# Editing a minibinder against LivG

A helical glutamate sits beside a patch of methionine and leucine side chains on the target, LivG, a probable branched-chain amino acid transport ATP-binding protein. A second target helix, rich in charged residues, borders the patch.

Target sequence: MSEPAAGETAEASPAATEATTSTTGNDPILAVESLQKRFGGITAVDGATFTIDRGSITGLIGPNGAGKSTTFNCITGVHTPDSGRVVFDGTDITGRSTDWIATRGLVRTFQIARELPAMTVLENMLLAPTDQRGESLWQSVLPGARDAVVEQEKQLRERAWEILEFFEIDHLAEEKAGTLSGGQRKLLELARALLTDPDLLLLDEPMAGVNPSLERKLLDRIHTLQDDGYSFLLVEHDMDLIMEHCERVIVLHHGAVLDAGDPAAVKQTRT

Starting binder: MKTEDEEYLEMRSRMIFRLYDNGYVKQFNQRASKYPEIKKYLEQFVEETGGKGTPEDFVEYVLRKR

Folding the sequences together gives this model.
């Protein structure tokens, strides 16, 4: 019965702040530290060091062969780096499996299995990887496991419909994925990634081959997700897109970070 | 009006059959392993029918056998 002693002003955010103080504040969602990867005699990533701010849209650019794909593969666990560290949301994920990393909330769109042309759009959503923490709980041998599986599937289906509506492709839910336009496939690809409930999305040339109208729609949705707390790392070749939509850019060259910072400042230095 | 349990059983069965029928081996193996009862019904269905039929034919088979 000491309710009055708590005072509302003292209680504004203490619990939330206390729960996250060990790794929060302006801490990055991703830190890549002296990342090294070689393939035979070829050094693909050579000491790459950079961070991604929470809730940001960051661009990654560089010429072909600069190490962009290898860097993404090391971050996502497709490749094990030869040395260096990758820290995601305060957790060292270096050398962990792709599945484990995805359950932590770091998802690359192409690492979601490609859509199956003969399955419907909705079926392709439901086949996307789900939160393994939730799956692990419901896969236990506890009595009533079937009822728990049904409830989990209901929640997944409801989320799938919400995401399809968000991308304005819900009208295609029962269409075979093979009938989708290239632009609609990119929306589905992002929708499937979003269903996994990520905190950081790695997008590999998401605007490649997209007409200007769909590009604006995709970017508007990405900014809406950013406003909701999602973080993005984009590989793109179009510096104008980076200038308009990213808060930071990271320039790779010969497997290392050549420059990083505000896109306008980086562009001026390079011209 | 179907029960909620029947609705999701139908959905799982339809997806598993469609994965099988279209030769999506990797995805079939992954999904079917979560539902060994439906996988067993599919094996029986294939033995009895040669795998011919629609996803709905398999759904009806599953509902009758459960």
């Amino acid at each position: 019965m000491s309710e009055p002693a708590a005072g509302e002003t003292a209680e504004a955010s203490p619990a939330a702040t206390e729960a996250t103080t060990s790794t929060t504040g302006n801490d990055p969602i991703l830190a890549v530290e002296s990342l090294q990867k070689r393939f035979g005699g070829i050094t693909a990533v050579d000491g790459a060091t950079f961070t991604i701010d929470r809730g940001s849209i960051t661009g990654l650019i560089g010429p072909n062969g600069a190490g962009k794909s290898t860097t993404f593969n090391c971050i996502t666990g497709v490749h094990t780096p030869d040395s260096g560290r990758v820290v995601f949301d305060g957790t060292d994920i270096t050398g962990r499996s792709t599945d484990w990393i995805a359950t932590r909330g770091l998802v690359r769109t192409f690492q979601i299995a490609r859509e199956l042309p003969a399955m419907t759009v909705l079926e392709n959503m439901l086949l996307a990887p789900t939160d393994q923490r939730g799956e692990s709980l419901w896969q236990s041998v506890l009595p009533g496991a079937r009822d728990a599986v049904v409830e989990q599937e209901k929640q997944l289906r409801e989320r799938a419909w919400e995401i399809l509506e968000f991308f304005e492709i819900d009208h295609l839910a029962e269409e075979k994925a093979g009938t989708l336009s290239g632009g609609q496939r990119k929306l589905l690809e992002l929708a499937r990634a979003l269903l996994t409930d990520p905190d950081l999305l790695l997008l590999d040339e998401p605007m490649a081959g997209v007409n200007p109208s769909l590009e604006r729609k995709l970017l508007d949705r990405i900014h809406t997700l950013q406003d909701d707390g999602y973080s993005f790392l984009l590989v793109e070749h179009d510096m104008d897109l980076i200038m308009e939509h990213c808060e930071r850019v990271i320039v790779l060259h010969h497997g290392a970070v050549l420059d990083a910072g505000d896109p306008a400042a980086v562009k001026q230095t390079r011209t | 009006m179907k029960t909620e349990d029947e609705e999701y059983l139908e959905m799982r069965s339809r997806m598993i059959f469609r994965l099988y029928d279209n030769g999506y081996v990797k995805q079939f193996n992954q999904r079917a392993s979560k539902y060994p009862e439906i996988k067993k019904y599919l094996e029986q269905f294939v033995e009895e029918t040669g795998g011919k039929g629609t996803p709905e034919d398999f759904v009806e088979y599953v509902l009758r056998k459960r």

The binder has 66 residues, and every residue numbered above 100 belongs to the target. Binder helix 1 runs from the target's E153, K154 and R157 to that glutamate, E123, and its neighbours M119, L126 and L127.

All structures and binding changes here are computed, not measured. Each round edits the baseline, meaning the best design so far.

## Round 1: Y8F/Y24N

Q: What follows from replacing a tyrosine in helix 1 and another in the loop after it?

A: The predicted effect is strongly negative. Y8 lies against E153, K154 and R157, while Y24 covers L116, A118 and M119 and hydrogen-bonds to the A118 backbone. The variant cannot be placed reliably, and neither edit can be singled out.

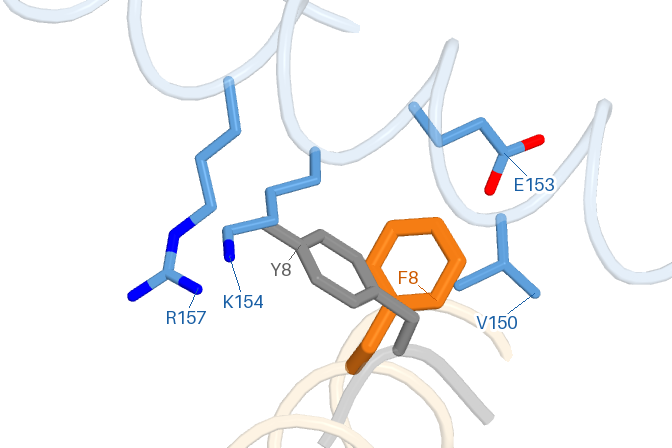
Y8F is shown with the old side chain in gray, the new in orange, and target V150, E153, K154 and R157 in blue. In every panel, a dashed line is a polar contact in that particular model; a bond that most other predictions lack is treated as absent in the text.

## Round 2: R12H/L19K

Q: How do histidine and lysine fare at these helix 1 positions?

A: They rank far lower, with no dependable binding arrangement. Histidine probably cannot keep R12's salt bridge to E153, and lysine brings charge to where L19 meets nonpolar M119 and L127. Either could be responsible.

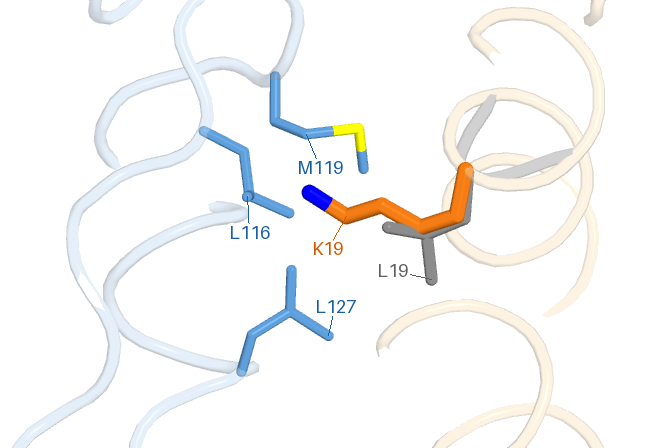
L19K is overlaid on the baseline's pose near target L116, M119 and L127.

## Round 3: E4L

Q: What does leucine do near the start of helix 1?

A: It is predicted to be tolerated, and the baseline stays. Leucine still touches K154 but loses the salt bridge, suggesting that glutamate's version of this bridge adds little.

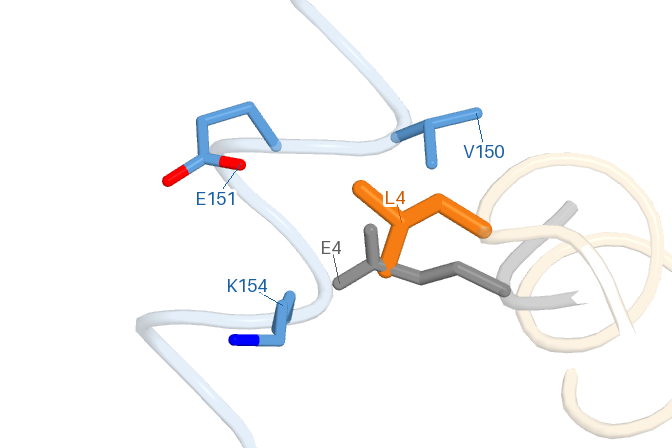
E4L appears with target V150, E151 and K154.

## Round 4: M11I/R14K

Q: Do two conservative edits midway along helix 1 matter?

A: The pair is predicted to improve binding and becomes the baseline. Position 11 trades contact with L126 for R157, while binder Y8 leaves K154 and R157. Position 14 only grazes E123 either way. Branched isoleucine may suit the hydrocarbon stem of R157, but its contribution is not isolated.

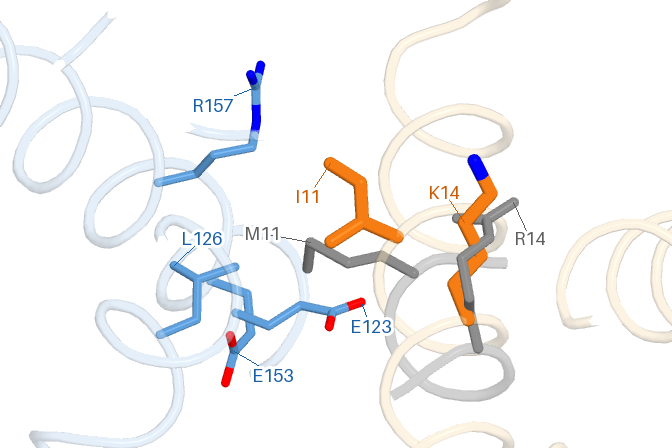
M11I/R14K appears with target E123, L126, E153 and R157.

## Round 5: M15Q

Q: What happens when a helix 1 methionine becomes a polar amide?

A: The design comes out far ahead in the prediction, and Q15 is kept. Methionine rests against E123 and L127, whereas glutamine touches E123 and hydrogen-bonds to its backbone, plausibly satisfying a polar group that methionine cannot. Elsewhere, binder E4 and E7 engage R157, and R12 gains a hydrogen bond to the L126 backbone.

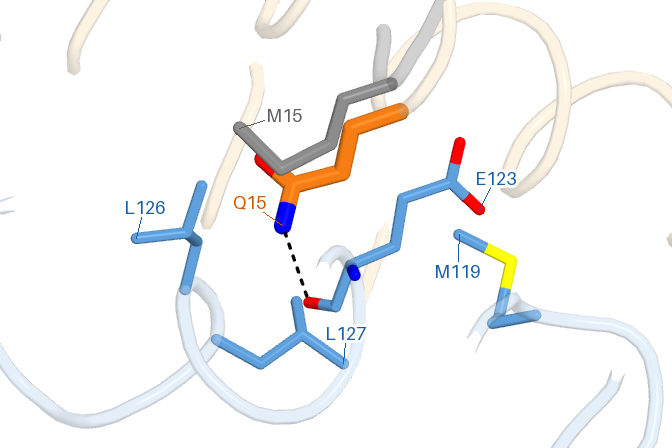
M15Q is shown beside target M119, E123, L126 and L127.

## Round 6: D5N/L9W

Q: How does helix 1 respond to one less acid and a larger side chain?

A: The pair is predicted to be very damaging. N5 loses aspartate's salt bridge to R146, a residue that W9, like leucine, hardly reaches. Binder R12 also stops packing against E153. The lost charge pair is a plausible cause, though tryptophan's bulk may contribute.

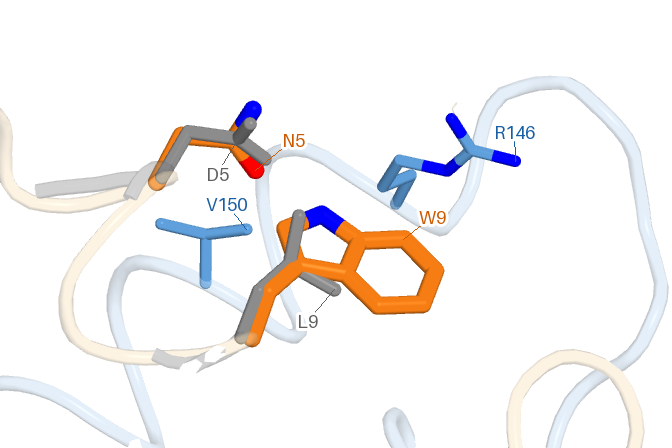
D5N/L9W appears with target R146 and V150.

## Round 7: E4D/D21K

Q: What comes of shortening one helix 1 acid and reversing another's charge?

A: The predicted effect is positive, and both edits join the baseline. The salt bridge from position 4 moves from R157 to K154, although D4 also nears the like-charged E151. Position 21 has no lasting target contact before or after. The shorter acid may pair better with K154, but overall charge could matter too.

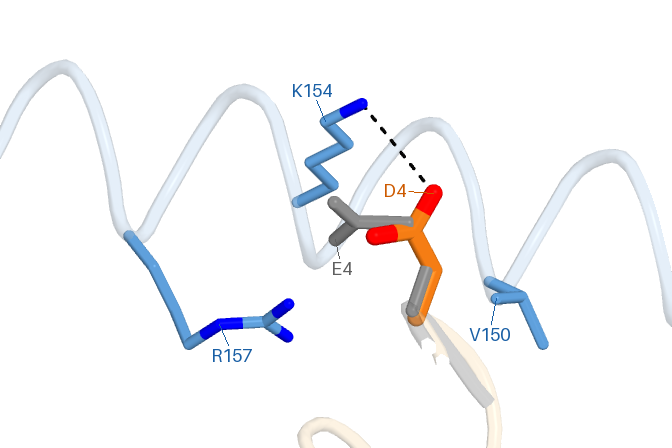
E4D is shown with target V150, K154 and R157.

## Round 8: D4L/R31F

Q: What if a charged residue in each of helices 1 and 2 turns hydrophobic?

A: The variant ranks lower. L4 touches K154 without a salt bridge, and binder E7 no longer lies against R157. F31 gives up arginine's packing and backbone hydrogen bond with L127. Both edits may carry a cost.

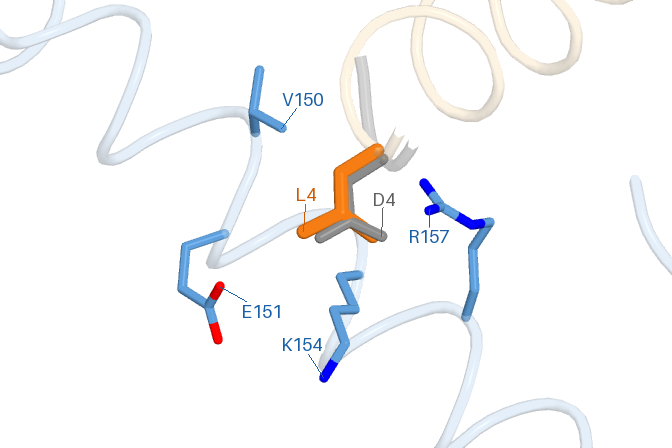
D4L appears with target V150, E151, K154 and R157.

## Round 9: D4E/Q15F

Q: How does restoring glutamate at 4 combine with phenylalanine at 15?

A: The combination is predicted to impair binding severely. F15 spreads over M119, E123, L126 and L127 but lacks glutamine's hydrogen bond. E4 still pairs with K154, while the D5–R146 and E7–R157 bridges disappear. Broader nonpolar contact apparently fails to offset the polar losses.

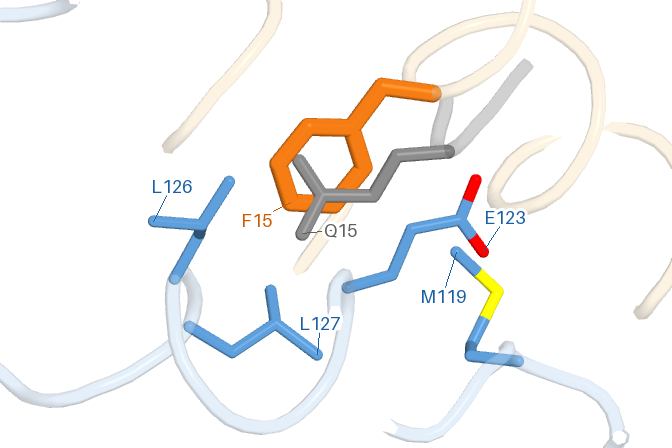
Q15F is shown among target M119, E123, L126 and L127.

## Round 10: L19V

Q: What does a smaller hydrophobic residue do late in helix 1?

A: It comes out far behind in the prediction, and no trustworthy complex emerges. L19 rests on M119. Valine may be too short to reach it, and its branching next to the backbone is less suited to a helix.

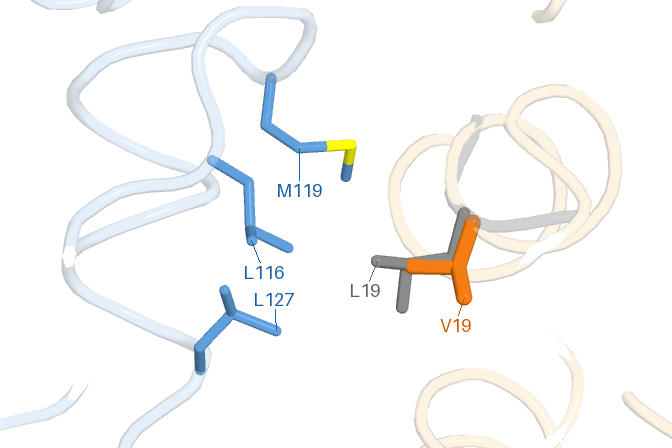
L19V is superimposed on the baseline's pose near target L116, M119 and L127.

## Round 11: Q15P

Q: How does proline fare within helix 1?

A: Its predicted effect is sharply negative. P15 touches E123 without the hydrogen bond, and binder D4 and E7 lose packing against K154 and R157. New contacts, Y8 with K154 and K34 with W138, suggest a shifted fit, perhaps because proline distorts the helix.

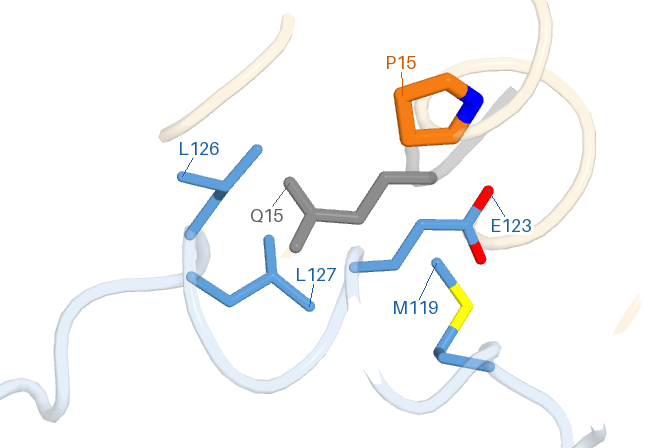
Q15P appears with target M119, E123, L126 and L127.

## Round 12: Q15Y/E37N

Q: What results from tyrosine at 15 and asparagine in helix 3?

A: The design ranks much lower. Y15 contacts M119, E123 and L127, but its hydroxyl does not recreate glutamine's backbone bond. N37 also forfeits a salt bridge to R146, so the blame cannot be assigned to one edit.

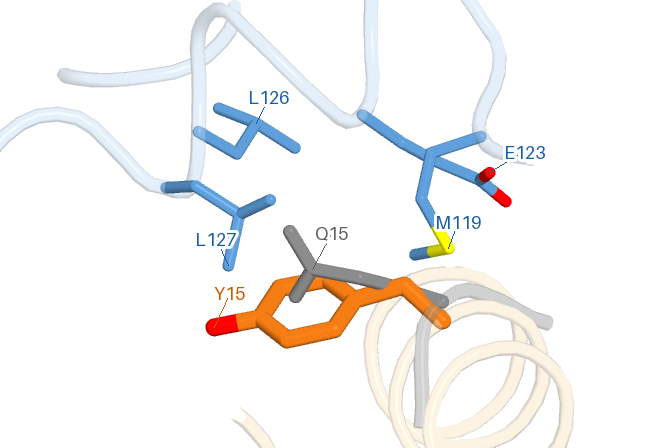
Q15Y is drawn beside target M119, E123, L126 and L127.

## Round 13: R18S/E37M

Q: What happens when helices 1 and 3 each shed a charge?

A: This is predicted to impair binding. S18 keeps contact with M119 but loses arginine's packing and salt bridge with E123. M37 gives up the R146 bridge and finds no stable partner. Either loss could explain the result.

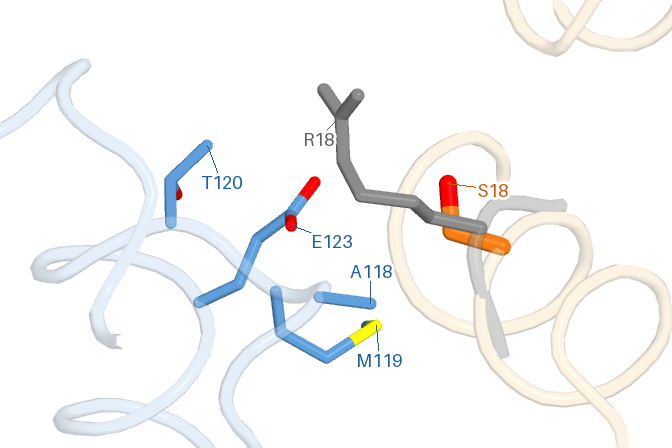
R18S appears with target A118, M119, T120 and E123.

## Round 14: K14A/L19M

Q: How do alanine and methionine compare with these helix 1 residues?

A: The predicted effect is neutral, so the baseline stands. Position 14 still only brushes E123. M19 preserves the contact with M119, which binder Q15 now also touches. Methionine seems to offer the reach that valine lacks.

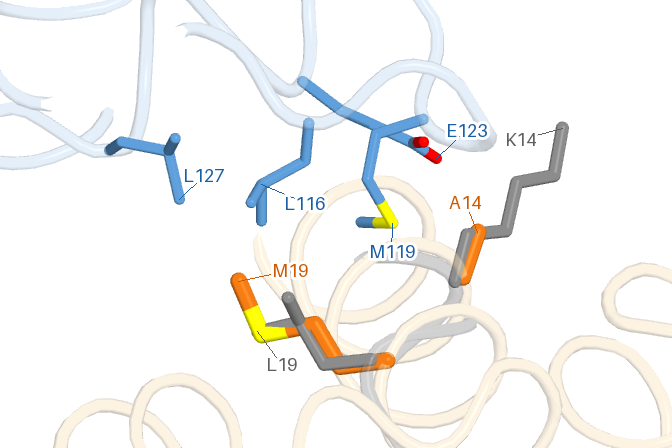
K14A/L19M is shown with target L116, M119, E123 and L127.

## Round 15: Y8F/Y24F

Q: What is the effect of removing two tyrosine hydroxyls?

A: The variant comes out behind in the prediction. F8 retains V149, V150 and E153, and F24 retains L116, A118 and M119. The hydrogen bond from Y24 to the A118 backbone vanishes, making it the likeliest cause, though Y24F is not tested alone.

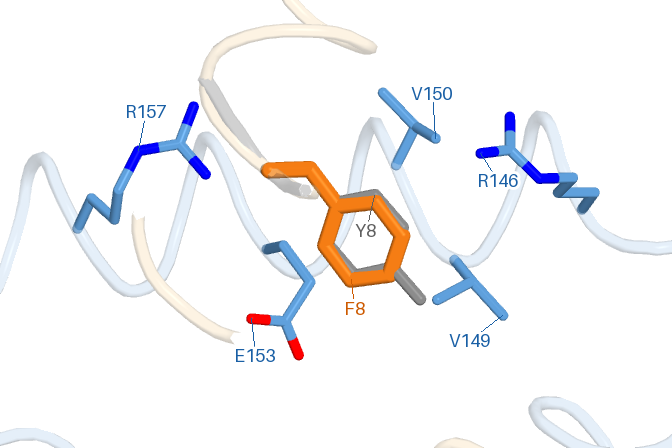
Y8F appears with target R146, V149, V150, E153 and R157.

## Round 16: D4M

Q: How does methionine serve at the start of helix 1?

A: It is predicted to be damaging. M4 stays against K154 and removes the like-charge pairing with E151, but forms no salt bridge. Since replacing glutamate is neutral in round 3, aspartate's bridge may be the more useful one, although the baselines differ.

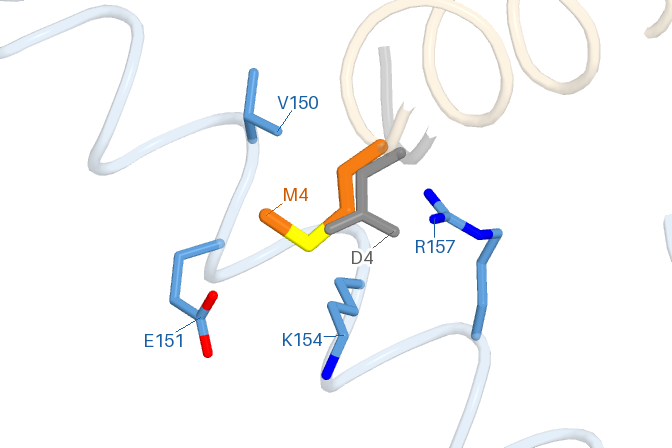
D4M is drawn with target V150, E151, K154 and R157.

## Round 17: L9D/I11E

Q: What if two hydrophobic residues in helix 1 become acids?

A: The design ranks far lower and cannot be positioned with confidence. L9 skims R146 and I11 leans on R157, so acids might seem complementary. They may instead remove useful packing or overload an already acidic helix, but there are no reliable contacts to settle this.

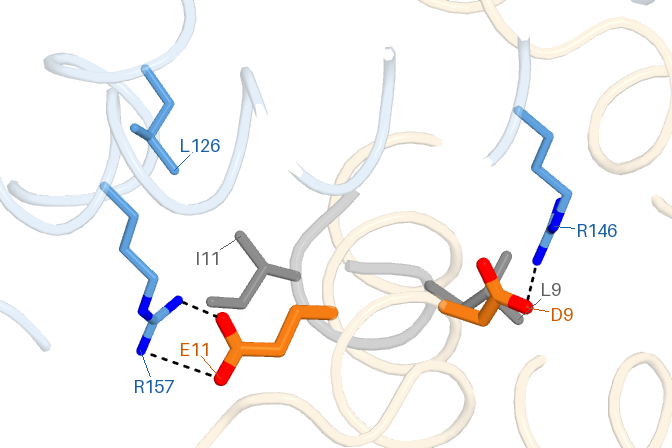
L9D/I11E appears with target L126, R146 and R157.

## The resulting design: E4D/M11I/R14K/M15Q/D21K

The baseline from round 7 is the best overall. It ranks far higher than the start and has a confidently predicted interface.

Final binder: MKTDDEEYLEIRSKQIFRLYKNGYVKQFNQRASKYPEIKKYLEQFVEETGGKGTPEDFVEYVLRKR

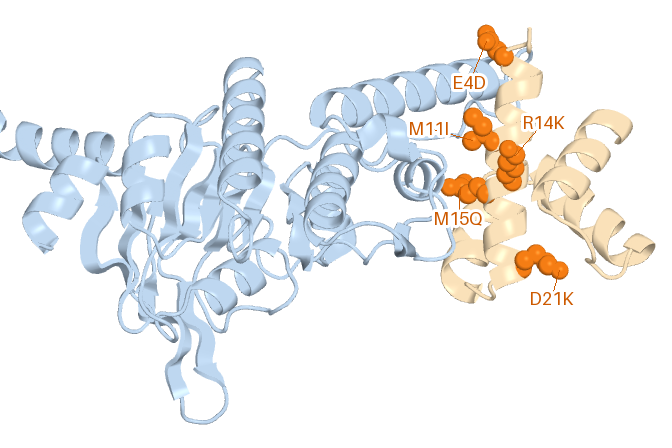
The final complex shows the target in pale blue and the binder in pale orange, with side chains that differ from the start as orange spheres.

## What LivG wants from a binder

The predictions favor hydrogen bonds to the target's backbone. The clearest case is glutamine at 15, bonding to E123. Y24 bonds similarly to A118, R12 to L126 and R31 to L127, although these are only edited alongside other positions.

For packing, they favor leucine or methionine at 19 against M119. The best design also sets an aromatic ring at 8 against V149 and V150, and isoleucine at 11 against R157.

Complementary charges surround these contacts: aspartate at 4 for K154, acids at 5 and 37 for R146, glutamate at 7 for R157, and arginines at 12 and 18 for E153 and E123. Positions 14 and 21 make little direct contact.

The predictions argue against proline or aromatic rings at 15, valine at 19 and hydrophobic replacements for D4. Paired edits also caution against lysine at 19, acids at 9 and 11 together, and removing the partners of R146.